A minibinder against molybdopterin synthase, swap by swap

The starting design is a 64-residue minibinder with an N-terminal loop leading into its first strand, and a helix near its C-terminus. Its target is molybdopterin synthase catalytic subunit 1 from Actinomycetota, and at the outset the binder cannot be placed on it with any confidence.

Target sequence: MTDAVRLVDLRETPLDVAEVLAALDDAESGGLTLFVGRVRDHDRGKGVSGLDYSAHPTALDKLREVAEKVAAEHDVQGVAAVHRVGSLAIGDIAVVVATTASHRGDAFAASRALIDTLKAEVPVWKHQRFADGSEEWVGTP

Starting binder sequence: SNIFEEYSYWGALLAFLARNDKGLYVADLYFMFKGEVFVVRSKEYNTPKEAYEDALREFDKVKQ

A model of the two together, with the target as the first chain:
């Protein structure tokens, strides 16, 4: 089970896609699916001026649990998921998830399951500030 | 709704990396812009990292 889960972390420092790819590099490639979520300069038609992510103390354990569930339920060779916490600037990477499988379709299905389940179950919250001075909480429960 | 619409609030990129029959890596980046899905493809590289970074440079040009 846990052999397929190669990297799970919450980071207060900038995320590195190369690190995620390296964690999956020893898997035999038929396909790798990589999802990168970045802070946009606009959200729902409003300019973004700042963004913070906060995480419940259980968030890392839950993220690992989600990654393990996806690895068990999908025909994948490797799974990785990292999420940024703290203050982020426009263009910073907030989340990277990746999966590898012998078939591209399996990698894609697993990556989709991973990001959807992460969004639904991992207790991280986005506190987004807009250029007009308004603020919004966005994220998972 | 489709996966790109659900992820657009993060400025999401979806990448597929595969090794071709020469043993070289090619990365395809998919993204949504103004309600349409676009694809950017890298040149061939010896490593997945190089392929991804090349495709990302092409993606960044489209956003300018």

All structures here are predictions, and each change in binding is a computational model's judgement of them, not a measurement. Every round makes one or two swaps in the binder and is compared with the parent sequence, meaning the best design up to that point.

Round 1 makes the swap L17Y in the first strand, and the variant underperforms in silico. A branched aliphatic side chain becomes a larger ring with a polar tip, but neither version docks reliably, so there are no contacts to explain the drop. Leucine stays.

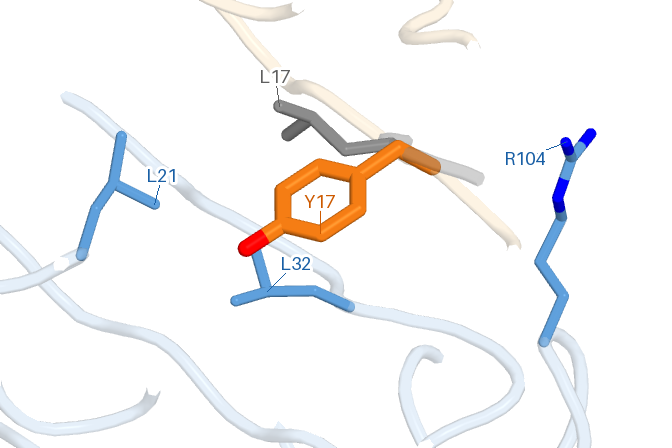
The L17Y swap, with the old side chain in gray, the new one in orange, and target residues Leu21, Leu32 and Arg104 in blue. In every panel, a dashed line is a polar contact in that particular model; only those that persist from model to model count as bonds in the text.

Round 2 tries Y52N in the helix and is inferior by the score. Asparagine offers much less nonpolar surface than tyrosine and is a poorer helix former. Either could matter, though with both poses uncertain that is only a guess.

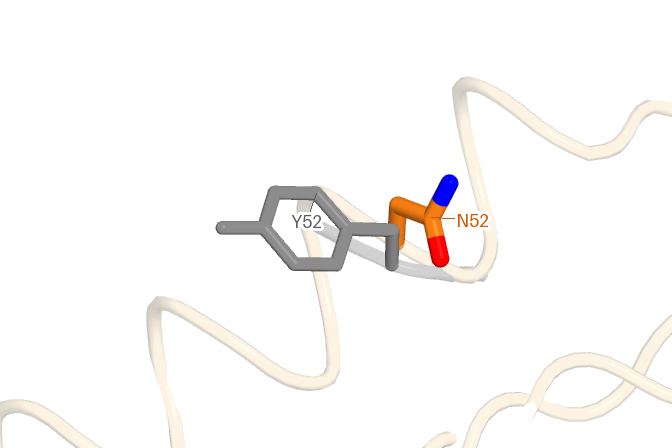
Y52N, with the old binder laid onto the new pose and no target residue near enough to draw.

In round 3, E6H in the loop leaves the design about level with the parent sequence. Trading a carboxylate for a mostly neutral imidazole still yields no dependable pose, and the glutamate is retained.

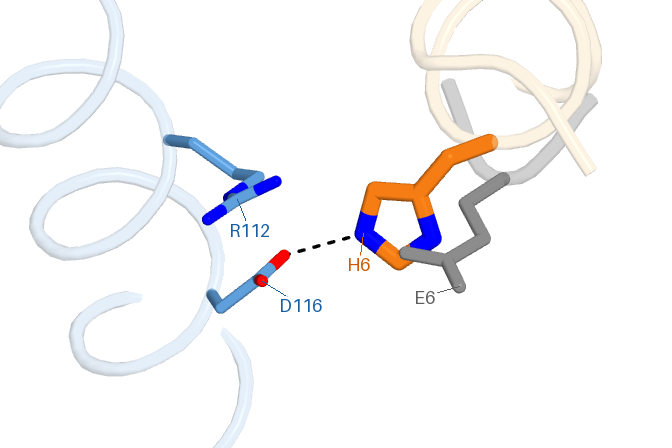
E6H beside the target's Arg112 and Asp116.

Round 4 introduces G11D at the start of the first strand, and this variant is expected to be a far stronger binder. There is now a credible pose. The binder's Asp11 makes a backbone-to-backbone hydrogen bond and a salt bridge with the target's Arg38, and rests against both that arginine and Arg40. A carboxylate suits such a basic patch, and replacing a flexible glycine may also steady the strand, which pairs with a target strand from Arg38 back to Leu32. This becomes the parent sequence.

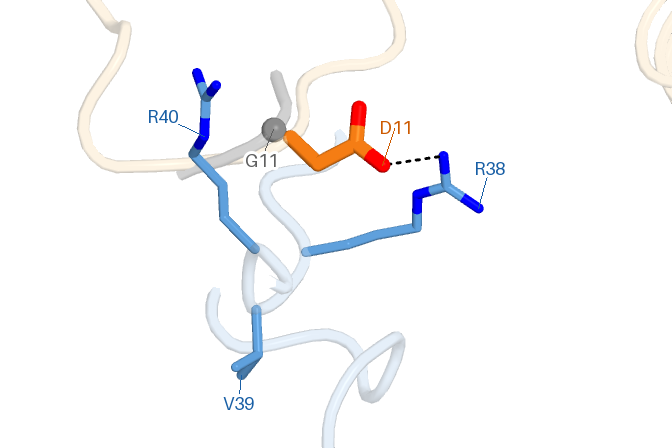
G11D with target residues Arg38, Val39 and Arg40.

Round 5, I3W in the loop, underperforms badly in silico. The binder's Ile3 lies against Phe108 and Arg112 on a target helix, and tryptophan keeps both while also reaching the target's Phe35. Elsewhere, binder Trp10 picks up target Ile115, and binder Leu13 slips off target Arg38. The bulky indole may nudge the binder out of its preferred seat, but the contacts do not readily account for so large a loss.

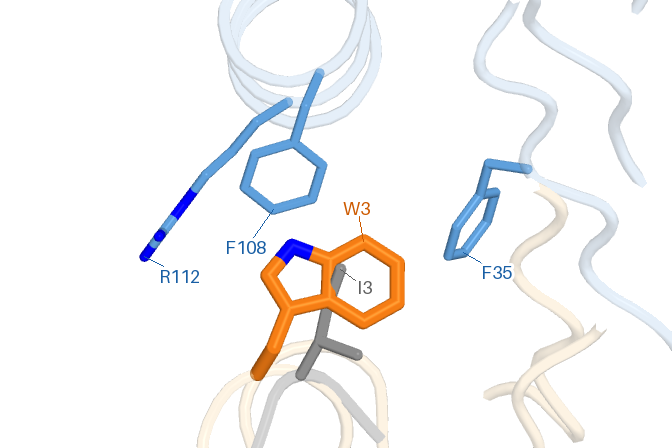
I3W among the target's Phe35, Phe108 and Arg112.

Round 6 combines E6N with Y52G, and the pair is far inferior by the score. In the parent sequence, Glu6 forms a salt bridge with the target's Arg112, while Tyr52 covers a hydrophobic patch made of the target's Val17, Leu21 and Leu34. The variant can no longer be placed reliably. Glycine would leave that patch bare and loosen the helix, and asparagine gives up the charge, but the two effects cannot be separated here.

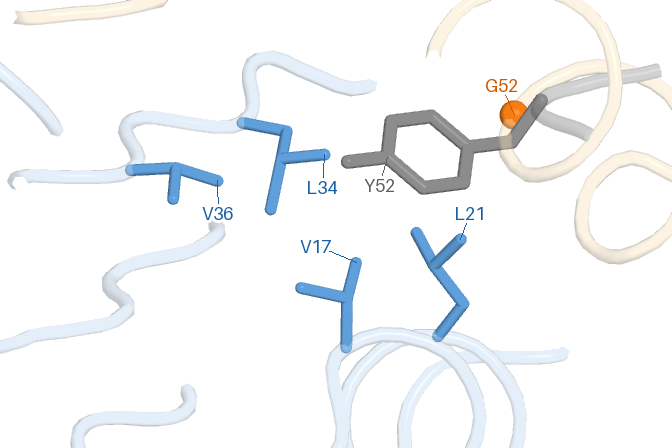
Y52G facing target residues Val17, Leu21, Leu34 and Val36.

With Y52R alone, round 7 gives what is expected to be a much weaker binder. Once more the pose becomes uncertain, this time with the binder's Glu6 intact. Arginine is long and comfortable in a helix, but its charged end is a poor partner for valine and leucine. Taken with the asparagine and glycine variants, this suggests that the position needs a broad nonpolar face.

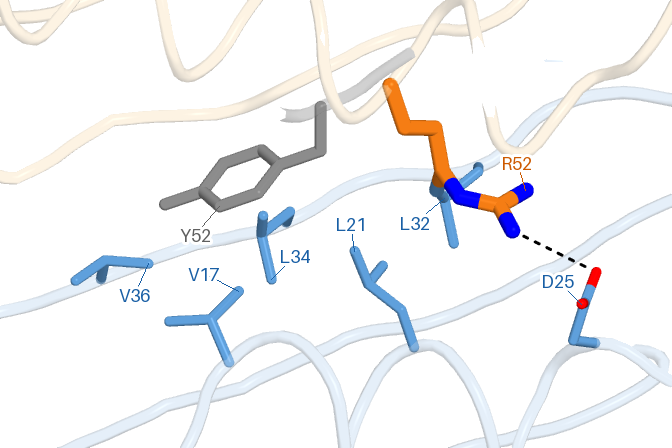
Y52R with the target's Val17, Leu21, Asp25, Leu32, Leu34 and Val36.

Round 8 makes two loop swaps, I3Y and Y7I, and heavily underperforms the parent sequence in silico. The binder's Tyr3 keeps the same partners as the isoleucine it replaces. At position 7, the old tyrosine lies against the target's Phe35, Ile115 and Asp116 and hydrogen bonds to Arg112 and Asp116, whereas isoleucine retains only Phe35. The binder also loses the Asp11 salt bridge and the contact of Tyr52 with target Leu21. Position 7 looks the likelier cause, although neither swap is tested alone.

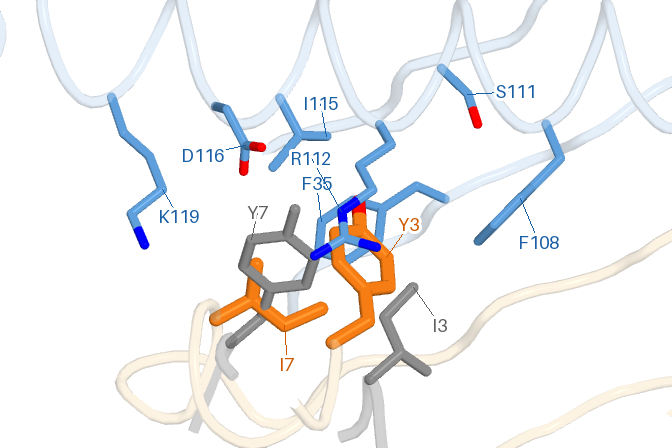
Y7I and I3Y with target residues including Phe35, Phe108, Arg112, Ile115 and Asp116.

Round 9 puts L13D into the first strand, and the result is markedly inferior by the score. The backbone hydrogen bond to the target's Val36 survives, and where leucine leans on the target's Arg38, aspartate forms a salt bridge with it. Meanwhile the binder's Ile3, Tyr7 and Tyr9 lose their packing against target Arg112, Asp116 and Lys119, respectively. Since binder Asp11 already pairs with that same Arg38, a second carboxylate probably adds too little to pay for losing a good hydrophobic strand residue.

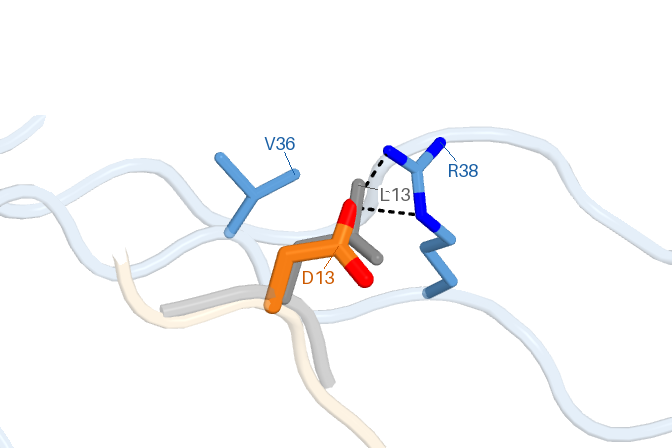
L13D next to the target's Val36 and Arg38.

The W10L variant of round 10 is expected to be a weaker binder. At the end of the binder's loop, Trp10 touches the target's Phe35, Gly37, Val95 and Lys119 and hydrogen bonds to its Tyr53. Leucine instead meets target Gly37, Arg38 and Ala94, and its side chain has no hydrogen bond to offer. The loop's other contacts shift, with Ile3 changing partners and Tyr7 losing its hydrogen bond to target Asp116. The site seems to favor both the breadth of the indole and its polar NH.

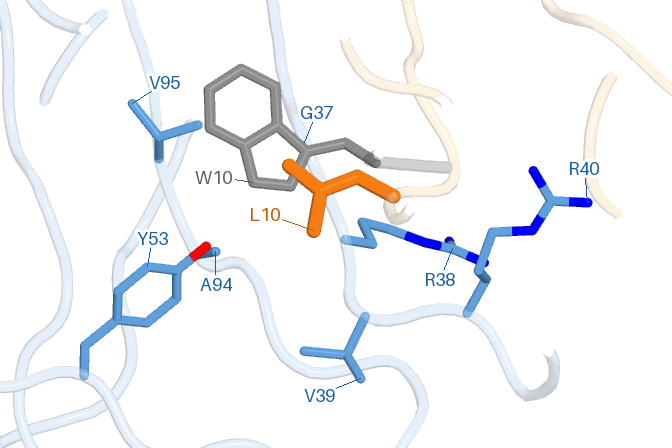
W10L with target residues including Gly37, Arg38, Tyr53, Ala94 and Val95.

Round 11 tests Y7R, which underperforms in silico by a wide margin. Arginine might seem a natural partner for the target's Asp116, yet it holds no lasting contact with the target at all. The binder's Ile3 also loses its packing, and Glu6 its salt bridge. As with isoleucine here, the likely lesson is that the tyrosine ring and hydroxyl together help fasten the loop to the target helix.

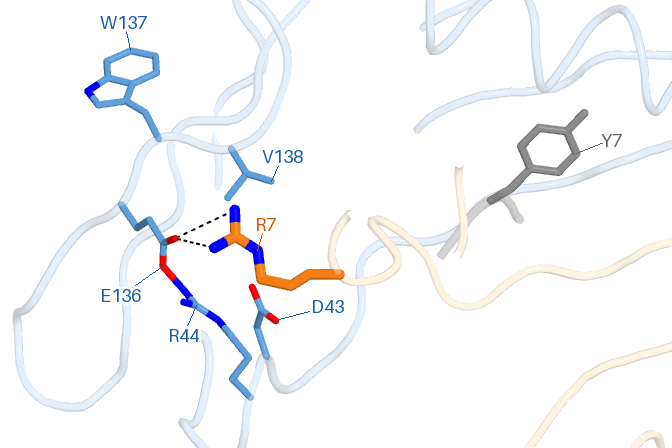
Y7R, with the old binder laid onto the new pose, near target residues Asp43, Arg44, Glu136, Trp137 and Val138.

Round 12 pairs L17I with A18D and is about even with the parent sequence by the score. Isoleucine does what leucine does, lying against the target's Leu32 and sharing a backbone hydrogen bond with it. The binder's Ala18 only grazes target Gly30 and Gly31, while aspartate reaches target Arg104 for a salt bridge. The extra interaction brings no net gain for the pair, and neither swap is kept.

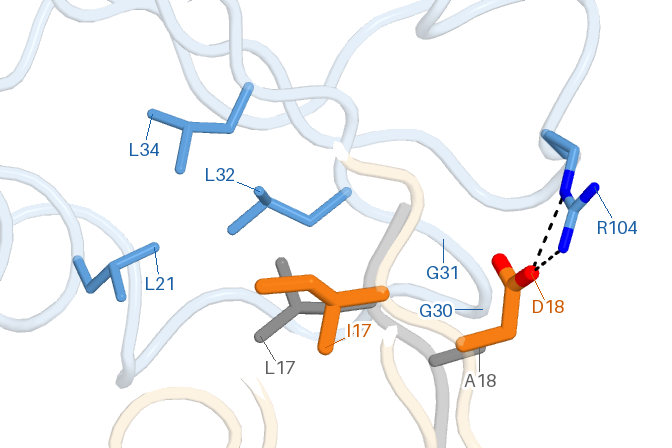
L17I and A18D with the target's Leu21, Gly30, Gly31, Leu32, Leu34 and Arg104.

In round 13, I3K and P48L together make for a much weaker predicted binder. In the binder's helix, Leu48 settles against target Asp25, which proline merely brushes. In the loop, Lys3 gives up the target's Phe108 and Arg112 and finds no stable replacement. Binder Asp11 loses its packing and salt bridge with target Arg38, and Tyr7 its packing with target Asp116. A positive charge beside a phenylalanine and an arginine is a plausible culprit, though the helix swap may contribute.

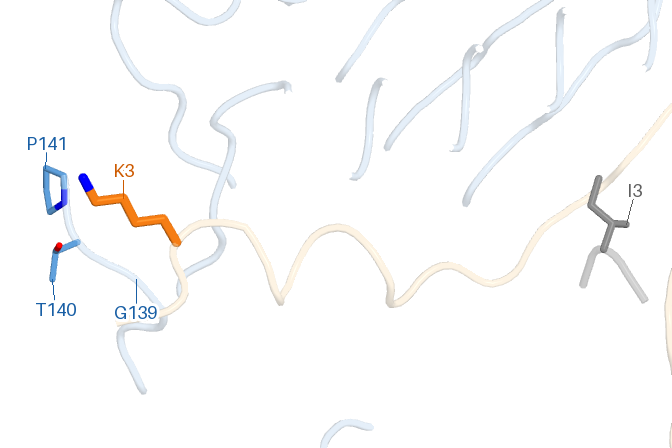
I3K, with the old binder laid onto the new pose, near the target's Gly139, Thr140 and Pro141.

Round 14 changes the middle of the first strand with A15N and comes out far inferior by the score. Asparagine keeps alanine's backbone pairing and packing with the target's Leu34, and even adds a hydrogen bond to that residue's backbone. Farther off, binder Trp10 gains target Ala94, but Ile3 leaves target Phe108, and Tyr7 stops packing against target Asp116, which now has the like-charged binder Glu6 close by. Perhaps there is room only for a small side chain here, and the strain spreads to the loop.

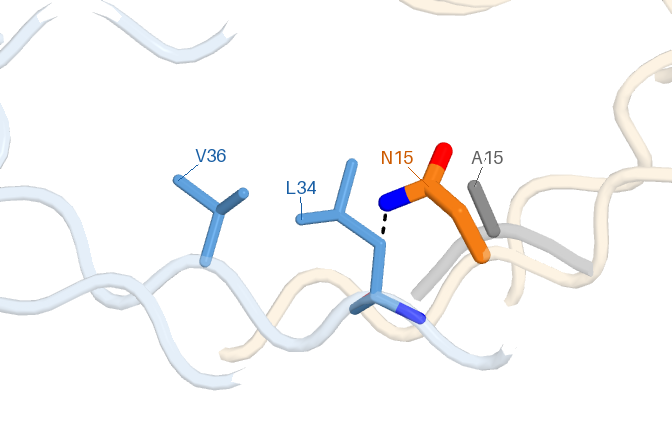
A15N alongside target residues Leu34 and Val36.

Round 15 brings in R19F and F59W, and the variant underperforms sharply in silico. The binder's Arg19 hydrogen bonds to the backbone of target Ala27, whereas phenylalanine sits against target Gly30 and pairs with its backbone. In the helix, Phe59 rests on target Arg38, but tryptophan makes no persistent contact. Binder Asp11 also loses its packing and salt bridge with that arginine, and Tyr7 its packing with target Asp116. Disturbance around the arginine may be the cost, but neither swap can be singled out.

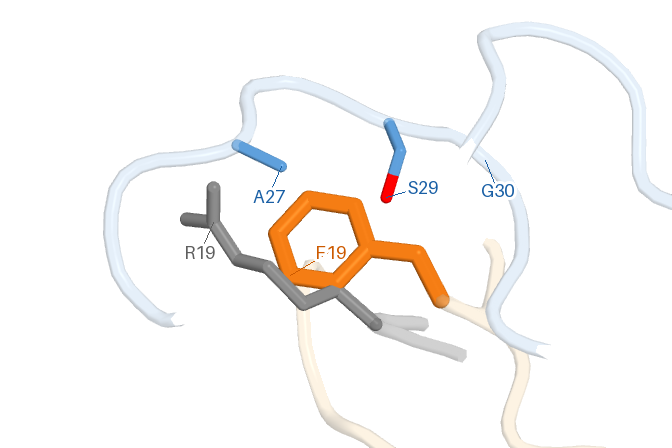
R19F with the target's Ala27, Ser29 and Gly30.

Round 16, D11R with L17Q, is expected to be a far weaker binder, and its pose is no longer trustworthy. The first swap puts a positive charge where aspartate faces the target's Arg38 and Arg40, and the second puts a polar amide where leucine meets the target's Leu32. Both are plausible mismatches. The parent sequence remains the starting design plus G11D.

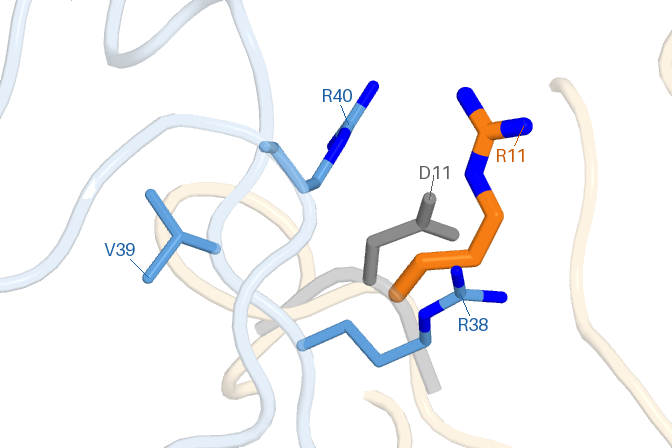
D11R with target residues Arg38, Val39 and Arg40.

Round 17 makes the loop swap Y9E, which outperforms the parent sequence in silico. Tyrosine simply lies along the target's Lys119, while glutamate preserves that contact and adds a salt bridge to it. The gain probably comes from matching the lysine's charge without upsetting the neighboring contacts. Glu9 is carried forward in the binder.

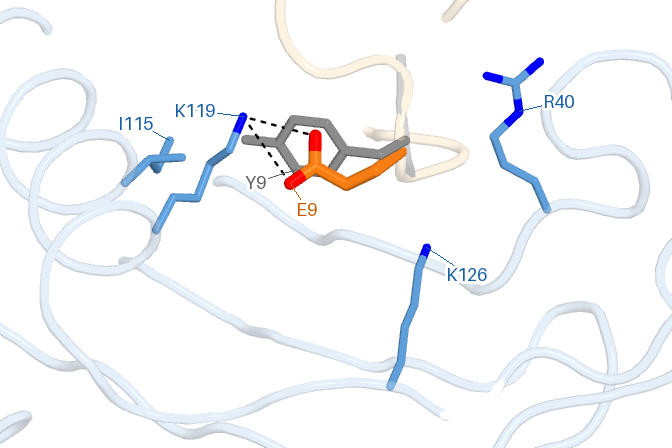
Y9E with the target's Arg40, Ile115, Lys119 and Lys126.

Round 18 combines I3F and F59H and is superior by the score. The binder's Phe3 keeps target Phe108 and exchanges Arg112 for Phe35, forming a small aromatic cluster. Position 59 only skims target Arg38 in this parent sequence, and histidine does the same. Binder Tyr7 gives up its hydrogen bond to target Arg112, and Glu9 keeps its salt bridge to target Lys119 but no longer packs there. A plain phenyl ring may fit where the larger indole does not, though the credit cannot be divided between the swaps. Both are kept.

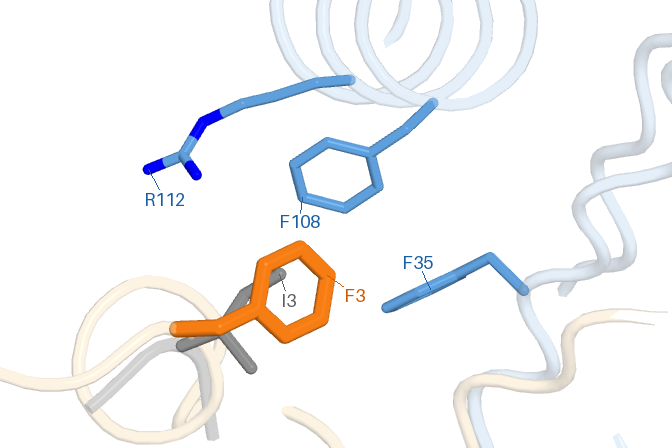
I3F among target residues Phe35, Phe108 and Arg112.

Round 19 tries A18D by itself, and predicted binding is essentially unchanged. Aspartate again trades a glancing contact with target Gly30 and Gly31 for a salt bridge to target Arg104, which now also engages the binder's Phe16 and Asp28. These ion pairs may only just repay the cost of shedding water. The swap is not adopted.

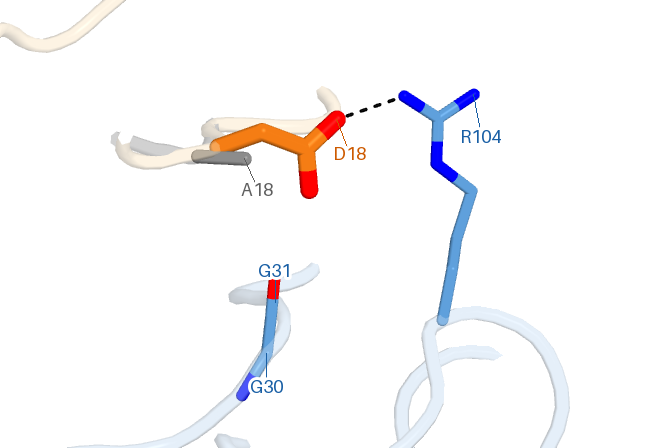
A18D near the target's Gly30, Gly31 and Arg104.

The best design overall is the one from round 18. It carries I3F, Y9E, G11D and F59H, has a confidently predicted interface, and is expected to be a far stronger binder than the start.

Final binder sequence: SNFFEEYSEWDALLAFLARNDKGLYVADLYFMFKGEVFVVRSKEYNTPKEAYEDALREHDKVKQ

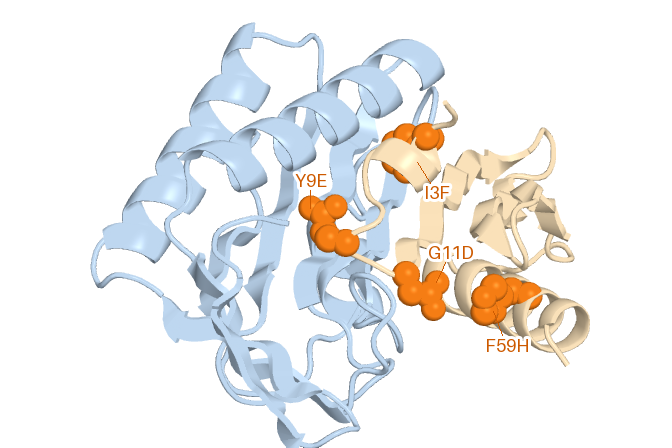
The whole final complex, with the target in pale blue, the binder in pale orange, and side chains that differ from the start as orange spheres.

What the predictions favor against this target is a paired strand with anchors on either side. Binder positions 11, 13, 15 and 17 make backbone hydrogen bonds to the target's Arg38, Val36, Leu34 and Leu32, respectively. Along that strand the preferred side chains are aspartate at 11, facing the basic patch, a hydrophobic leucine at 13, a small alanine at 15, and an aliphatic residue at 17. From the binder's helix, Tyr52 supplies a broad ring for the target's Val17, Leu21 and Leu34.

In the binder's loop, the predictions favor tyrosine at 7 and tryptophan at 10, each combining packing around target Phe35 with a hydrogen bond. Position 3 appears to suit a medium-sized hydrophobic side chain, phenylalanine in the best design. Glutamate at 9 matches target Lys119, and glutamate at 6 pairs with target Arg112, although its own contribution is less certain.

The things to avoid, by the same predictions, are tryptophan at 3, a smaller aliphatic residue at 10, polar replacements at 13 or 15, and loss of the ring at 7 or 52. Positive charge at 3 or 11 is also suspect, on the evidence of paired swaps. An added salt bridge is not enough in itself: an acid improves predicted binding at binder positions 9 and 11, makes no clear difference at 18, and costs heavily at 13, where it replaces hydrophobic packing.